# Reshaping a nanobody's interface with a head-to-tail stopper

An aspartate in a loop of the target, a head-to-tail stopper from Actinomycetes, is the landmark of this site. Every CDR of the starting nanobody reaches it, and beside it lie strands bearing leucine, isoleucine and valine side chains.

Target sequence: MKLGDDTIGLRKSIPRLDGNGRPVRDEYGDDVVDVVDVEVPWCLVTPSQRTSDTTEPESRSAPALTGYDVLAPPGTDAEFVDVVVWPITGRTGTAQTNNLALAGRTWQVVGEPLIWQESVELRLRAST

Starting nanobody: EVQLVESGGGLVQAGGSLRLSCVASGIIYGLYSMAWYRQPPGNERDWVATIMGRRAVYADSVKGRFTVSRDNAKNTLYLQMNSLEPEDTATYYCWDQIQNIWGQGTLVTVSS

A model of the two together, with the target as the first chain:
């Protein structure tokens, strides 16, 4: 279960539900969505390696693709729409009181997370 | 405050079935991101299954035998366990990943 010593944040967008499990709507009829931060410990965060079979020829200057890959514990609920916070530079609140807020550098997930037997793999690119 | 209470564990013979329940209180996200873990005696806690949004994923060791589901009206997460094997003997825990809250566990013993 421990893949590494990194902790990432997942910033999730969760539809708000009423007591009957139905979507809550705002005054314009749009679904209310809560943004929640969760910590995911025991991750391994590594620089992405460029693997290229692109249209460009092999070039001495072609390593330009950069980002990070994350291996998270198995069963981690990550989705491609989540924002990853890493490194985490600040915390307020706690998950238990449902007011955790994480500060840090943000990343977008590239494509769907890959589900492996012993990990969840996320590929990250910088947020714009 | 969020609390999770597991139940439904017990002694069952190999090949049998059991349904575990995890009743939640204080949940405001409709059990959106929930998981089952198990801890075999003397071993680390292992992942069993996760339900996330509209989909569920399973550890390879339980695929085809176990099914996770939820009933938001009852704030209850379920784990249906079929074709039980002695290797499934463990304390089973439910986990709310968003709030990082664990239940107290329910013991399942599968005898040969």
């Amino acid at each position: 279960m421990k893949l590494g010593d990194d902790t990432i944040g997942l910033r999730k967008s969760i539809p708000r539900l009423d007591g009957n499990g139905r979507p809550v709507r705002d005054e314009y009829g749009d679904d209310v969505v809560d943004v929640v931060d969760v910590e995911v410990p025991w991750c391994l965060v590594t620089p992405s390696q460029r693997t290229s079979d692109t249209t460009e020829p092999e070039s001495r200057s072609a390593p330009a693709l950069t980002g990070y890959d994350v291996l998270a514990p198995p069963g981690t609920d990550a989705e491609f729409v989540d924002v990853v916070v890493w490194p985490i530079t600040g915390r307020t609140g706690t998950a238990q009181t449902n007011n955790l807020a994480l500060a840090g550098r943000t990343w977008q997930v590239v494509g769907e997370p890959l589900i492996w037997q012993e990990s969840v793999e996320l590929r990250l690119r910088a947020s714009t | 405050e969020v609390q999770l209470v597991e139940s439904g564990g017990g002694l069952v013979q190999a090949g049998g079935s059991l349904r575990l329940s995890c009743v939640a209180s204080g949940i405001i996200y409709g059990l959106y991101s929930m998981a089952w873990y198990r801890q075999p005696p003397g071993n680390e806690r292992d992942w069993v299954a996760t339900i996330m949004g509209r989909r569920a994923v399973y550890a390879d060791s339980v695929k085809g035998r176990f099914t996770v589901s939820r009933d938001n009206a009852k704030n209850t997460l379920y784990l249906q366990m079929n074709s039980l094997e002695p290797e499934d003997t463990a304390t089973y825990y439910c986990w709310d990943q968003i709030q990082n809250i664990w239940g107290q566990g329910t013991l399942v013993t599968v005898s040969s």

All structures and binding outcomes here are computed predictions, not measurements. Numbering runs sequentially along each chain and follows no antibody scheme. Each mutant is built on the incumbent, the best design so far, and compared with it.

## CDR1 and CDR3 around the target's D77

The first mutant is I28V/Q97F. In CDR1, I28 rests against the target's N98. In CDR3, Q97 lies along that landmark aspartate, the target's D77, and hydrogen-bonds to its backbone. The predicted outcome is a stabilized complex, and the mutant becomes the incumbent.

V28 still meets N98. F97 gives up the hydrogen bond but spreads over the target's L10, V38, V40, T76 and D77. Elsewhere, the binder's Q99 gains a backbone hydrogen bond to the target's Q96, while its T50 lets go of the target's G75. Covering a hydrophobic patch with a ring is a plausible source of the gain, though neither mutation is tested alone.

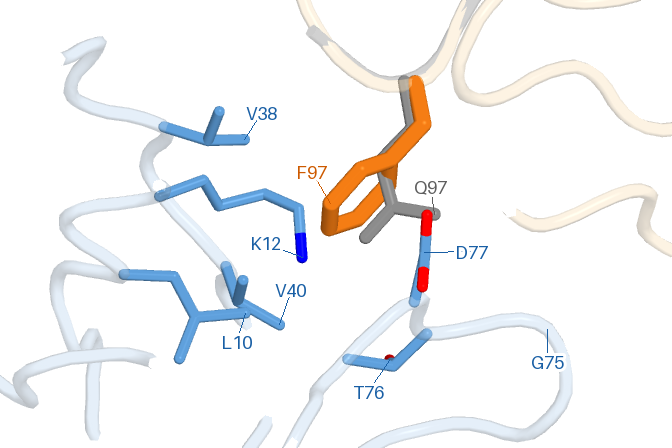
Q97F beside the target's L10, V38, V40, T76 and D77, with the old side chain gray, the new one orange and target residues blue. Only one of the repeated predictions is pictured each time, with dashes for its possible hydrogen bonds; the text follows the consensus of the predictions, so the two can differ.

Y32A changes a CDR1 tyrosine that leans on the target's I14 and P15 and hydrogen-bonds to its E79. Carrying it, the modelled complex appears far less stable than the incumbent. No reliable binding arrangement emerges, so there are no new contacts to read. A methyl group probably cannot cover the surface that the ring did.

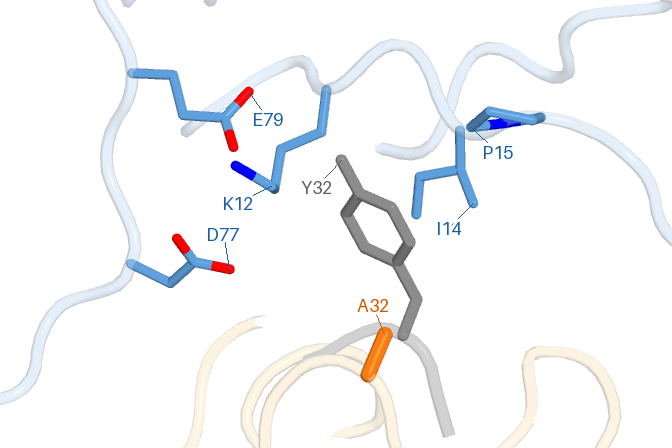
Y32A near the target's I14, P15 and E79.

F97G removes the side chain lying across the target's L10, V38 and V40. If the binder undergoes this mutation, the complex is predicted to form much less readily. Its placement becomes uncertain, as might follow from uncovering the patch and making CDR3 more flexible.

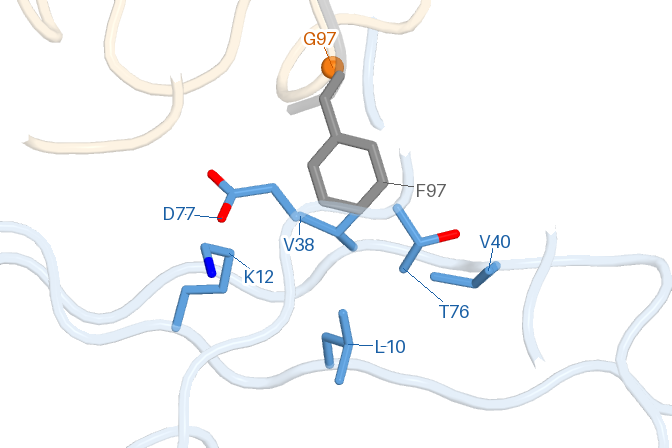
F97G laid onto the incumbent's pose, with the target's L10, V38, V40 and D77.

Y32L/Q99T replaces the tyrosine at the target's I14, P15 and E79, along with a CDR3 glutamine that meets the target's Q96 and N98. What the pair produces is much weaker predicted binding, without a trustworthy pose. Leucine is hydrophobic but shorter than tyrosine, and threonine is shorter than glutamine. Either could be responsible.

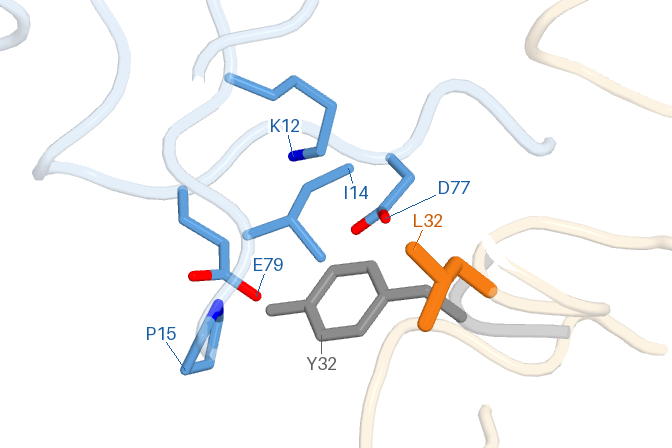
Y32L near the target's I14, P15 and E79.

V28T/Y32P alters the valine touching the target's N98 and the same tyrosine over I14 and P15. Introducing both sharply decreases the predicted affinity, and the binder finds no convincing position. Proline lacks the ring's reach and constrains the backbone, but threonine's share of the loss is unknown.

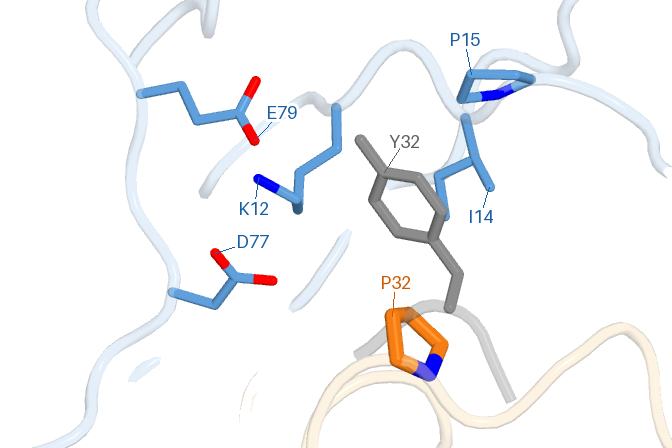
Y32P near the target's I14, P15 and E79.

## The CDR2 edge and the polar contacts

A59V enlarges a CDR2 residue that has no consistent contact with the target. The predicted outcome is an essentially unchanged complex. V59 reaches the target's Q117, and the binder's T50 regains its hydrogen bond to the backbone of G75. These additions apparently count for little, and the mutation is not kept.

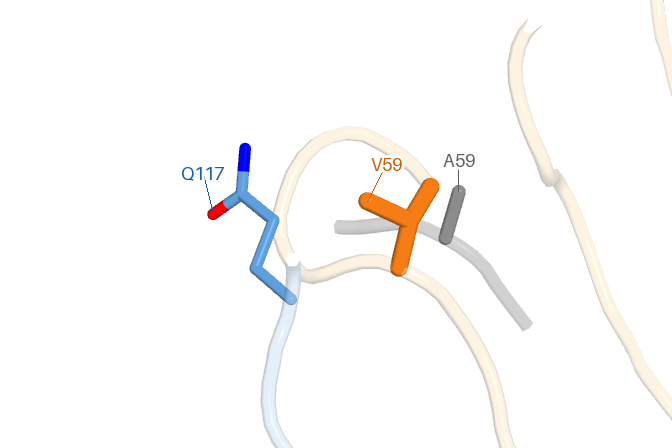
A59V beside the target's Q117.

Y32E/F97Y changes both the ring on the target's I14 and P15 and the ring on its L10, V38 and V40. With this pair, the modelled complex appears far less stable than the incumbent, and no dependable pose is found. Glutamate would bring negative charge near the target's D77 and E79, while tyrosine would bring a hydroxyl to a largely hydrophobic patch. The two effects cannot be separated.

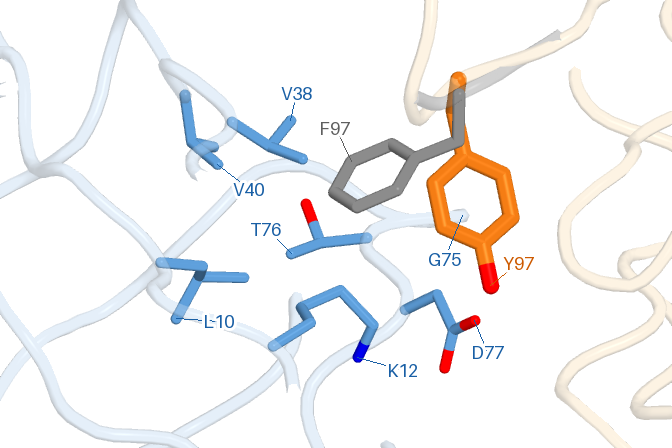
F97Y laid onto the incumbent's pose, with the target's L10, V38, V40 and D77.

S33A deletes the hydroxyl of a CDR1 serine that touches and hydrogen-bonds to the target's D77. With this single change, the complex is expected to form much less readily. The binder's position is left unresolved. A hydroxyl is a good partner for a carboxylate, and this one may help align CDR1 with the target's loop.

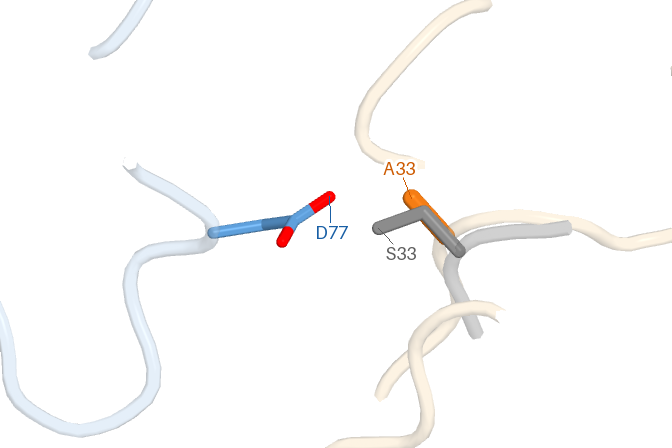
S33A beside the target's D77.

Y29H/S33A removes that same link to D77 and replaces a CDR1 tyrosine that contacts the target's I14, D34 and V36 and hydrogen-bonds to its N98. The result is weaker predicted binding.

The binder shifts: H29 keeps I14, D34 and V36 but loses N98, and A33 moves against the target's V38. The binder's Y32 swaps its hydrogen bond from E79 to D77. That substitute bond might explain why the loss is milder than with S33A alone, but the incumbent stands.

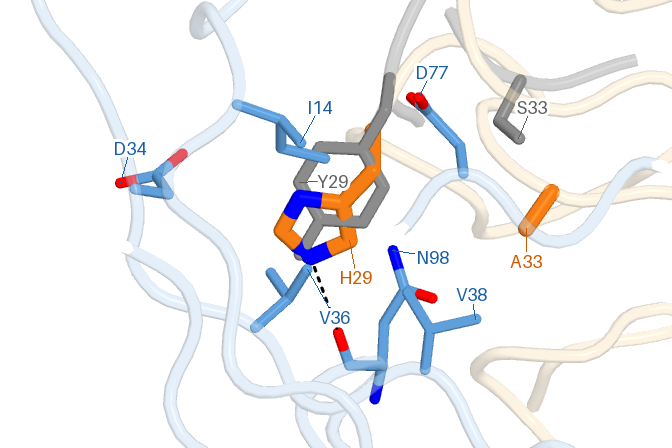
Y29H/S33A among the target's I14, D34, V36, V38, D77 and N98.

## Between the target's strands and loop

F97L puts an aliphatic side chain in place of the ring spanning the target's L10, V38, V40, T76 and D77. Introducing it greatly decreases the predicted affinity. L97 only grazes V38 and D77, and the binder's Y32 loses its hydrogen bond to E79. Hydrophobicity alone seems insufficient here without the ring's breadth and reach.

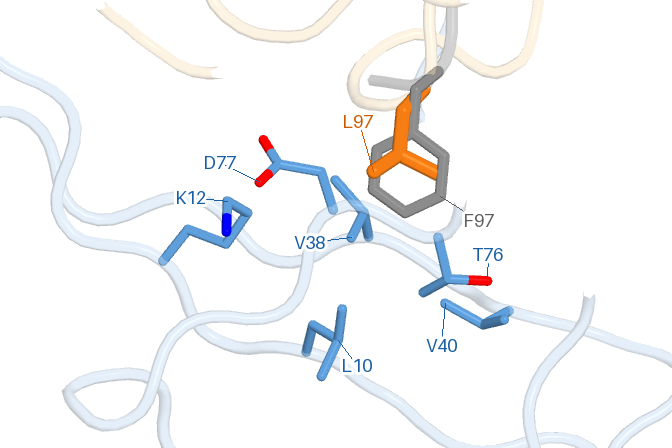
F97L beside the target's L10, V38, V40, T76 and D77.

G53V adds a side chain to a CDR2 glycine that makes no regular contact with the target. The predicted outcome is a more stable complex, and this mutant becomes the incumbent, now carrying I28V/G53V/Q97F.

V53 sits against the target's P15, and its backbone hydrogen-bonds to E79. The binder's Y32 gives up its own bond to E79 and reaches the target's L17. In the framework, W47 picks up the target's I115, while T50 in CDR2 bonds to the backbone of G75. Valine probably fills unused space and steadies CDR2, outweighing losses such as the backbone bond from the binder's N100 to the target's Q96.

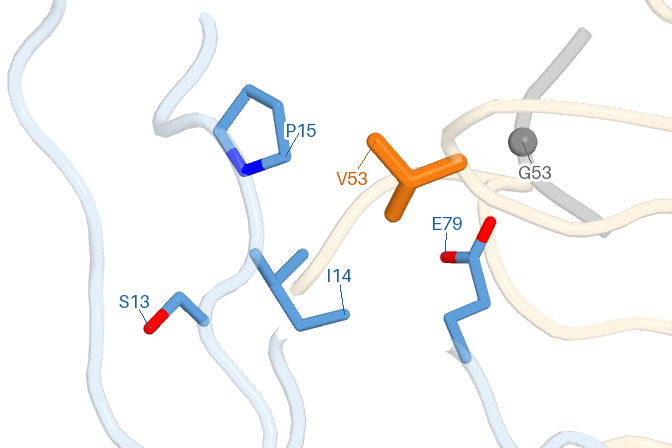
G53V beside the target's S13, I14, P15 and E79.

G30Y/F97T enlarges a CDR1 glycine that just brushes the target's L17 and shrinks the ring on the L10, V38 and V40 patch, which now also touches K12. Carrying both, the modelled complex appears far less stable than the incumbent.

Y30 lies along the target's I14 through L17 and hydrogen-bonds to the backbone of P15 and R16, but T97 only skims V38, G75 and D77. The new CDR1 contacts probably cannot repay the loss of the ring, although G30Y alone is untested.

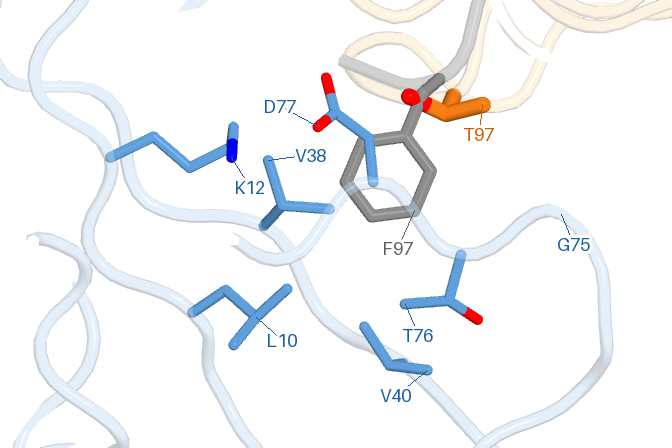
F97T beside the target's L10, K12, V38, V40 and D77.

## The strand face around I14, V36 and V38

I98L changes the branching of a CDR3 isoleucine nestled against the target's I14, V36 and V38. If the binder undergoes it, the complex is predicted to form much less readily. L98 retains only I14, and the binder shifts, pulling its Y32 off P15 and L17 and its Y29 off the target's N98. Since the two side chains are isomers, shape is the likely cause.

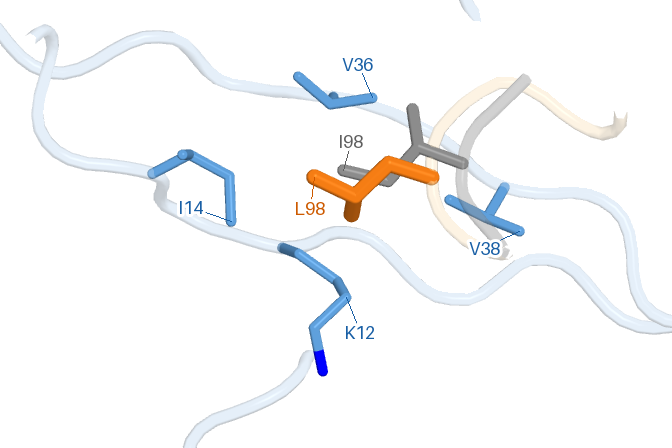
I98L beside the target's I14, V36 and V38.

Y29D/V57Q replaces the tyrosine now resting on the target's V36 and N98, plus a CDR2 valine on the target's I115. What this produces is much weaker predicted binding. Q57 still reaches I115, but D29 hardly meets N98, and the binder's V28 loses that contact too. A short acid seems a poor cover for V36 and may be repelled by the target's nearby D34, though V57Q could also contribute.

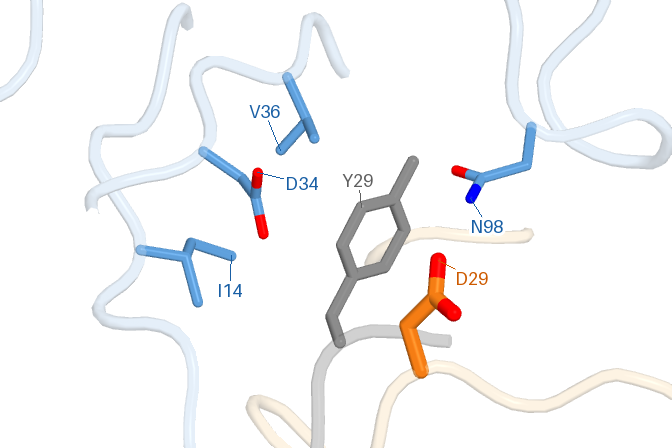
Y29D near the target's I14, D34, V36 and N98.

F97G returns, this time with V53 present, again removing the ring from the target's L10, K12, V38, V40, T76 and D77. It sharply decreases the predicted affinity. G97 keeps only a faint contact with V38, and the framework's Y37 and W47 lose their links to the target's P74 and I115, respectively. The improved CDR2 evidently cannot stand in for the ring.

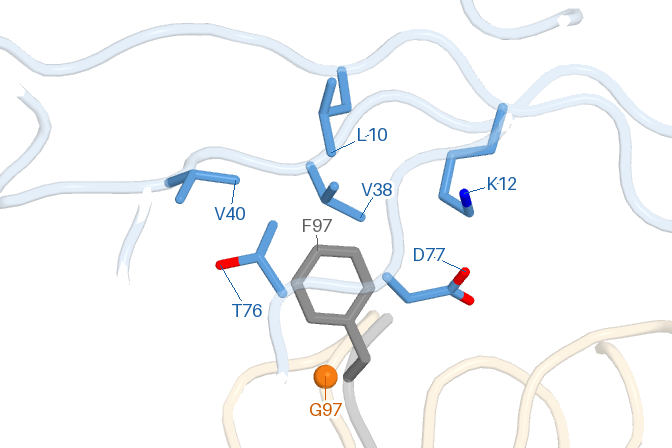
F97G beside the target's L10, K12, V38, V40, T76 and D77.

Y32M puts a flexible chain where the tyrosine covers the target's I14, P15 and L17. The predicted outcome is a destabilized complex. M32 touches the same residues, so its partners alone do not explain the loss. A flat ring may fit them better, and the binder's R54 also loses a backbone bond to E79 and its contact with V81. The penalty is milder than alanine's was on the earlier incumbent, perhaps because methionine preserves reach.

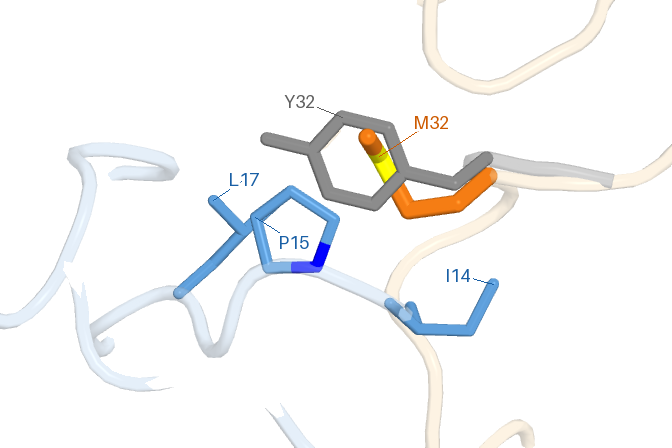
Y32M beside the target's I14, P15 and L17.

I98V trims one carbon from the isoleucine on the target's I14, V36 and V38. Carrying it, the modelled complex appears far less stable than the incumbent. V98 holds only V38, and the binder's R54 slips from E79. Valine branches as isoleucine does, so length appears to matter as well.

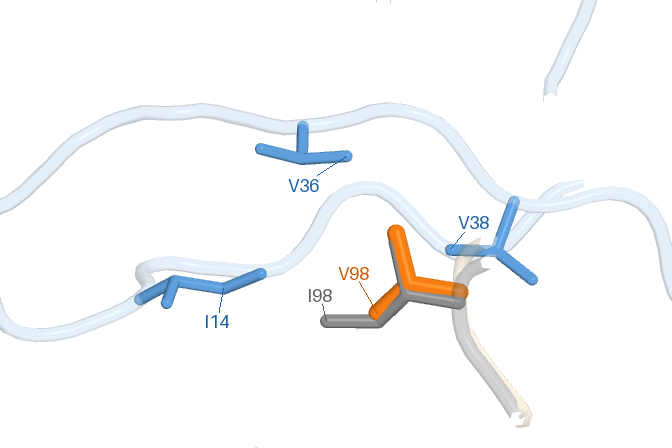
I98V beside the target's I14, V36 and V38.

I51L/I98M changes a CDR2 isoleucine at the fringe of the target's D77 and the CDR3 isoleucine on I14, V36 and V38. With both, the complex is expected to form much less readily. L51 stays marginal, M98 keeps I14 and V38 but misses V36, and F97 loses the target's K12. I51L may play a part, but leucine, valine and methionine at position 98 all give up V36, which suggests a close fit to isoleucine.

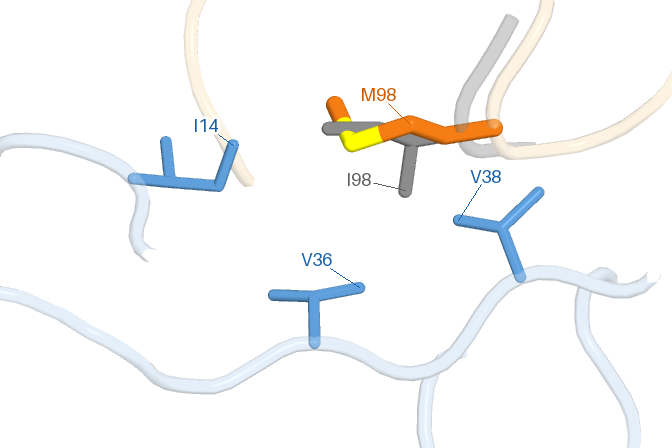
I98M beside the target's I14, V36 and V38.

## The whole interface

The best design is I28V/G53V/Q97F. It is predicted to bind far better than the starting nanobody, with a confidently modelled interface.

Final nanobody: EVQLVESGGGLVQAGGSLRLSCVASGIVYGLYSMAWYRQPPGNERDWVATIMVRRAVYADSVKGRFTVSRDNAKNTLYLQMNSLEPEDTATYYCWDFIQNIWGQGTLVTVSS

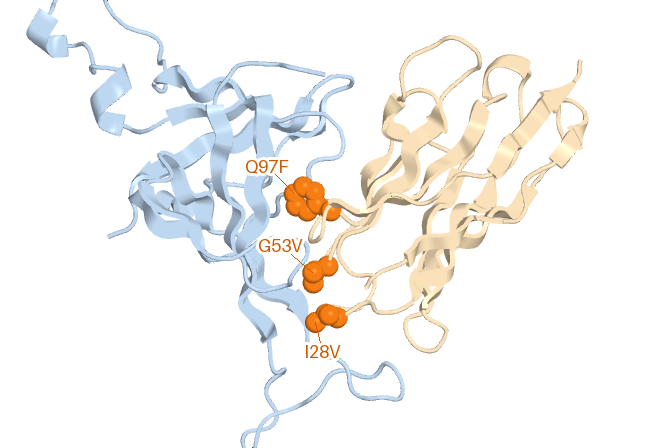
The final complex, with the target pale blue, the binder pale orange and the side chains that differ from the start as orange spheres.

The predictions favor closely fitted hydrophobic side chains on the target's strands. Binder position 97 does best with phenylalanine across L10, V38 and V40, position 98 with isoleucine on I14, V36 and V38, and position 32 with tyrosine over I14, P15 and L17. Valine at 53 adds cover for P15. Tyrosine at 29 also seems worth keeping, though it is only changed in combination.

On the target's loop, the predictions favor a serine at binder position 33 to hydrogen-bond with D77. The final model also has salt bridges from the binder's R54 to E79 and from R55 to E112, and the framework's Y37 and W47 against P74, but none of these binder residues is tested by mutation.

The changes to avoid, by these predictions, are shrinking the rings at 32 and 97, removing the hydroxyl at 33, and treating aliphatic residues as interchangeable at 98. Acids at 29 or 32 look unpromising, on the evidence of double mutants only. Extra contact at the edge, as at position 59, brings no predicted gain.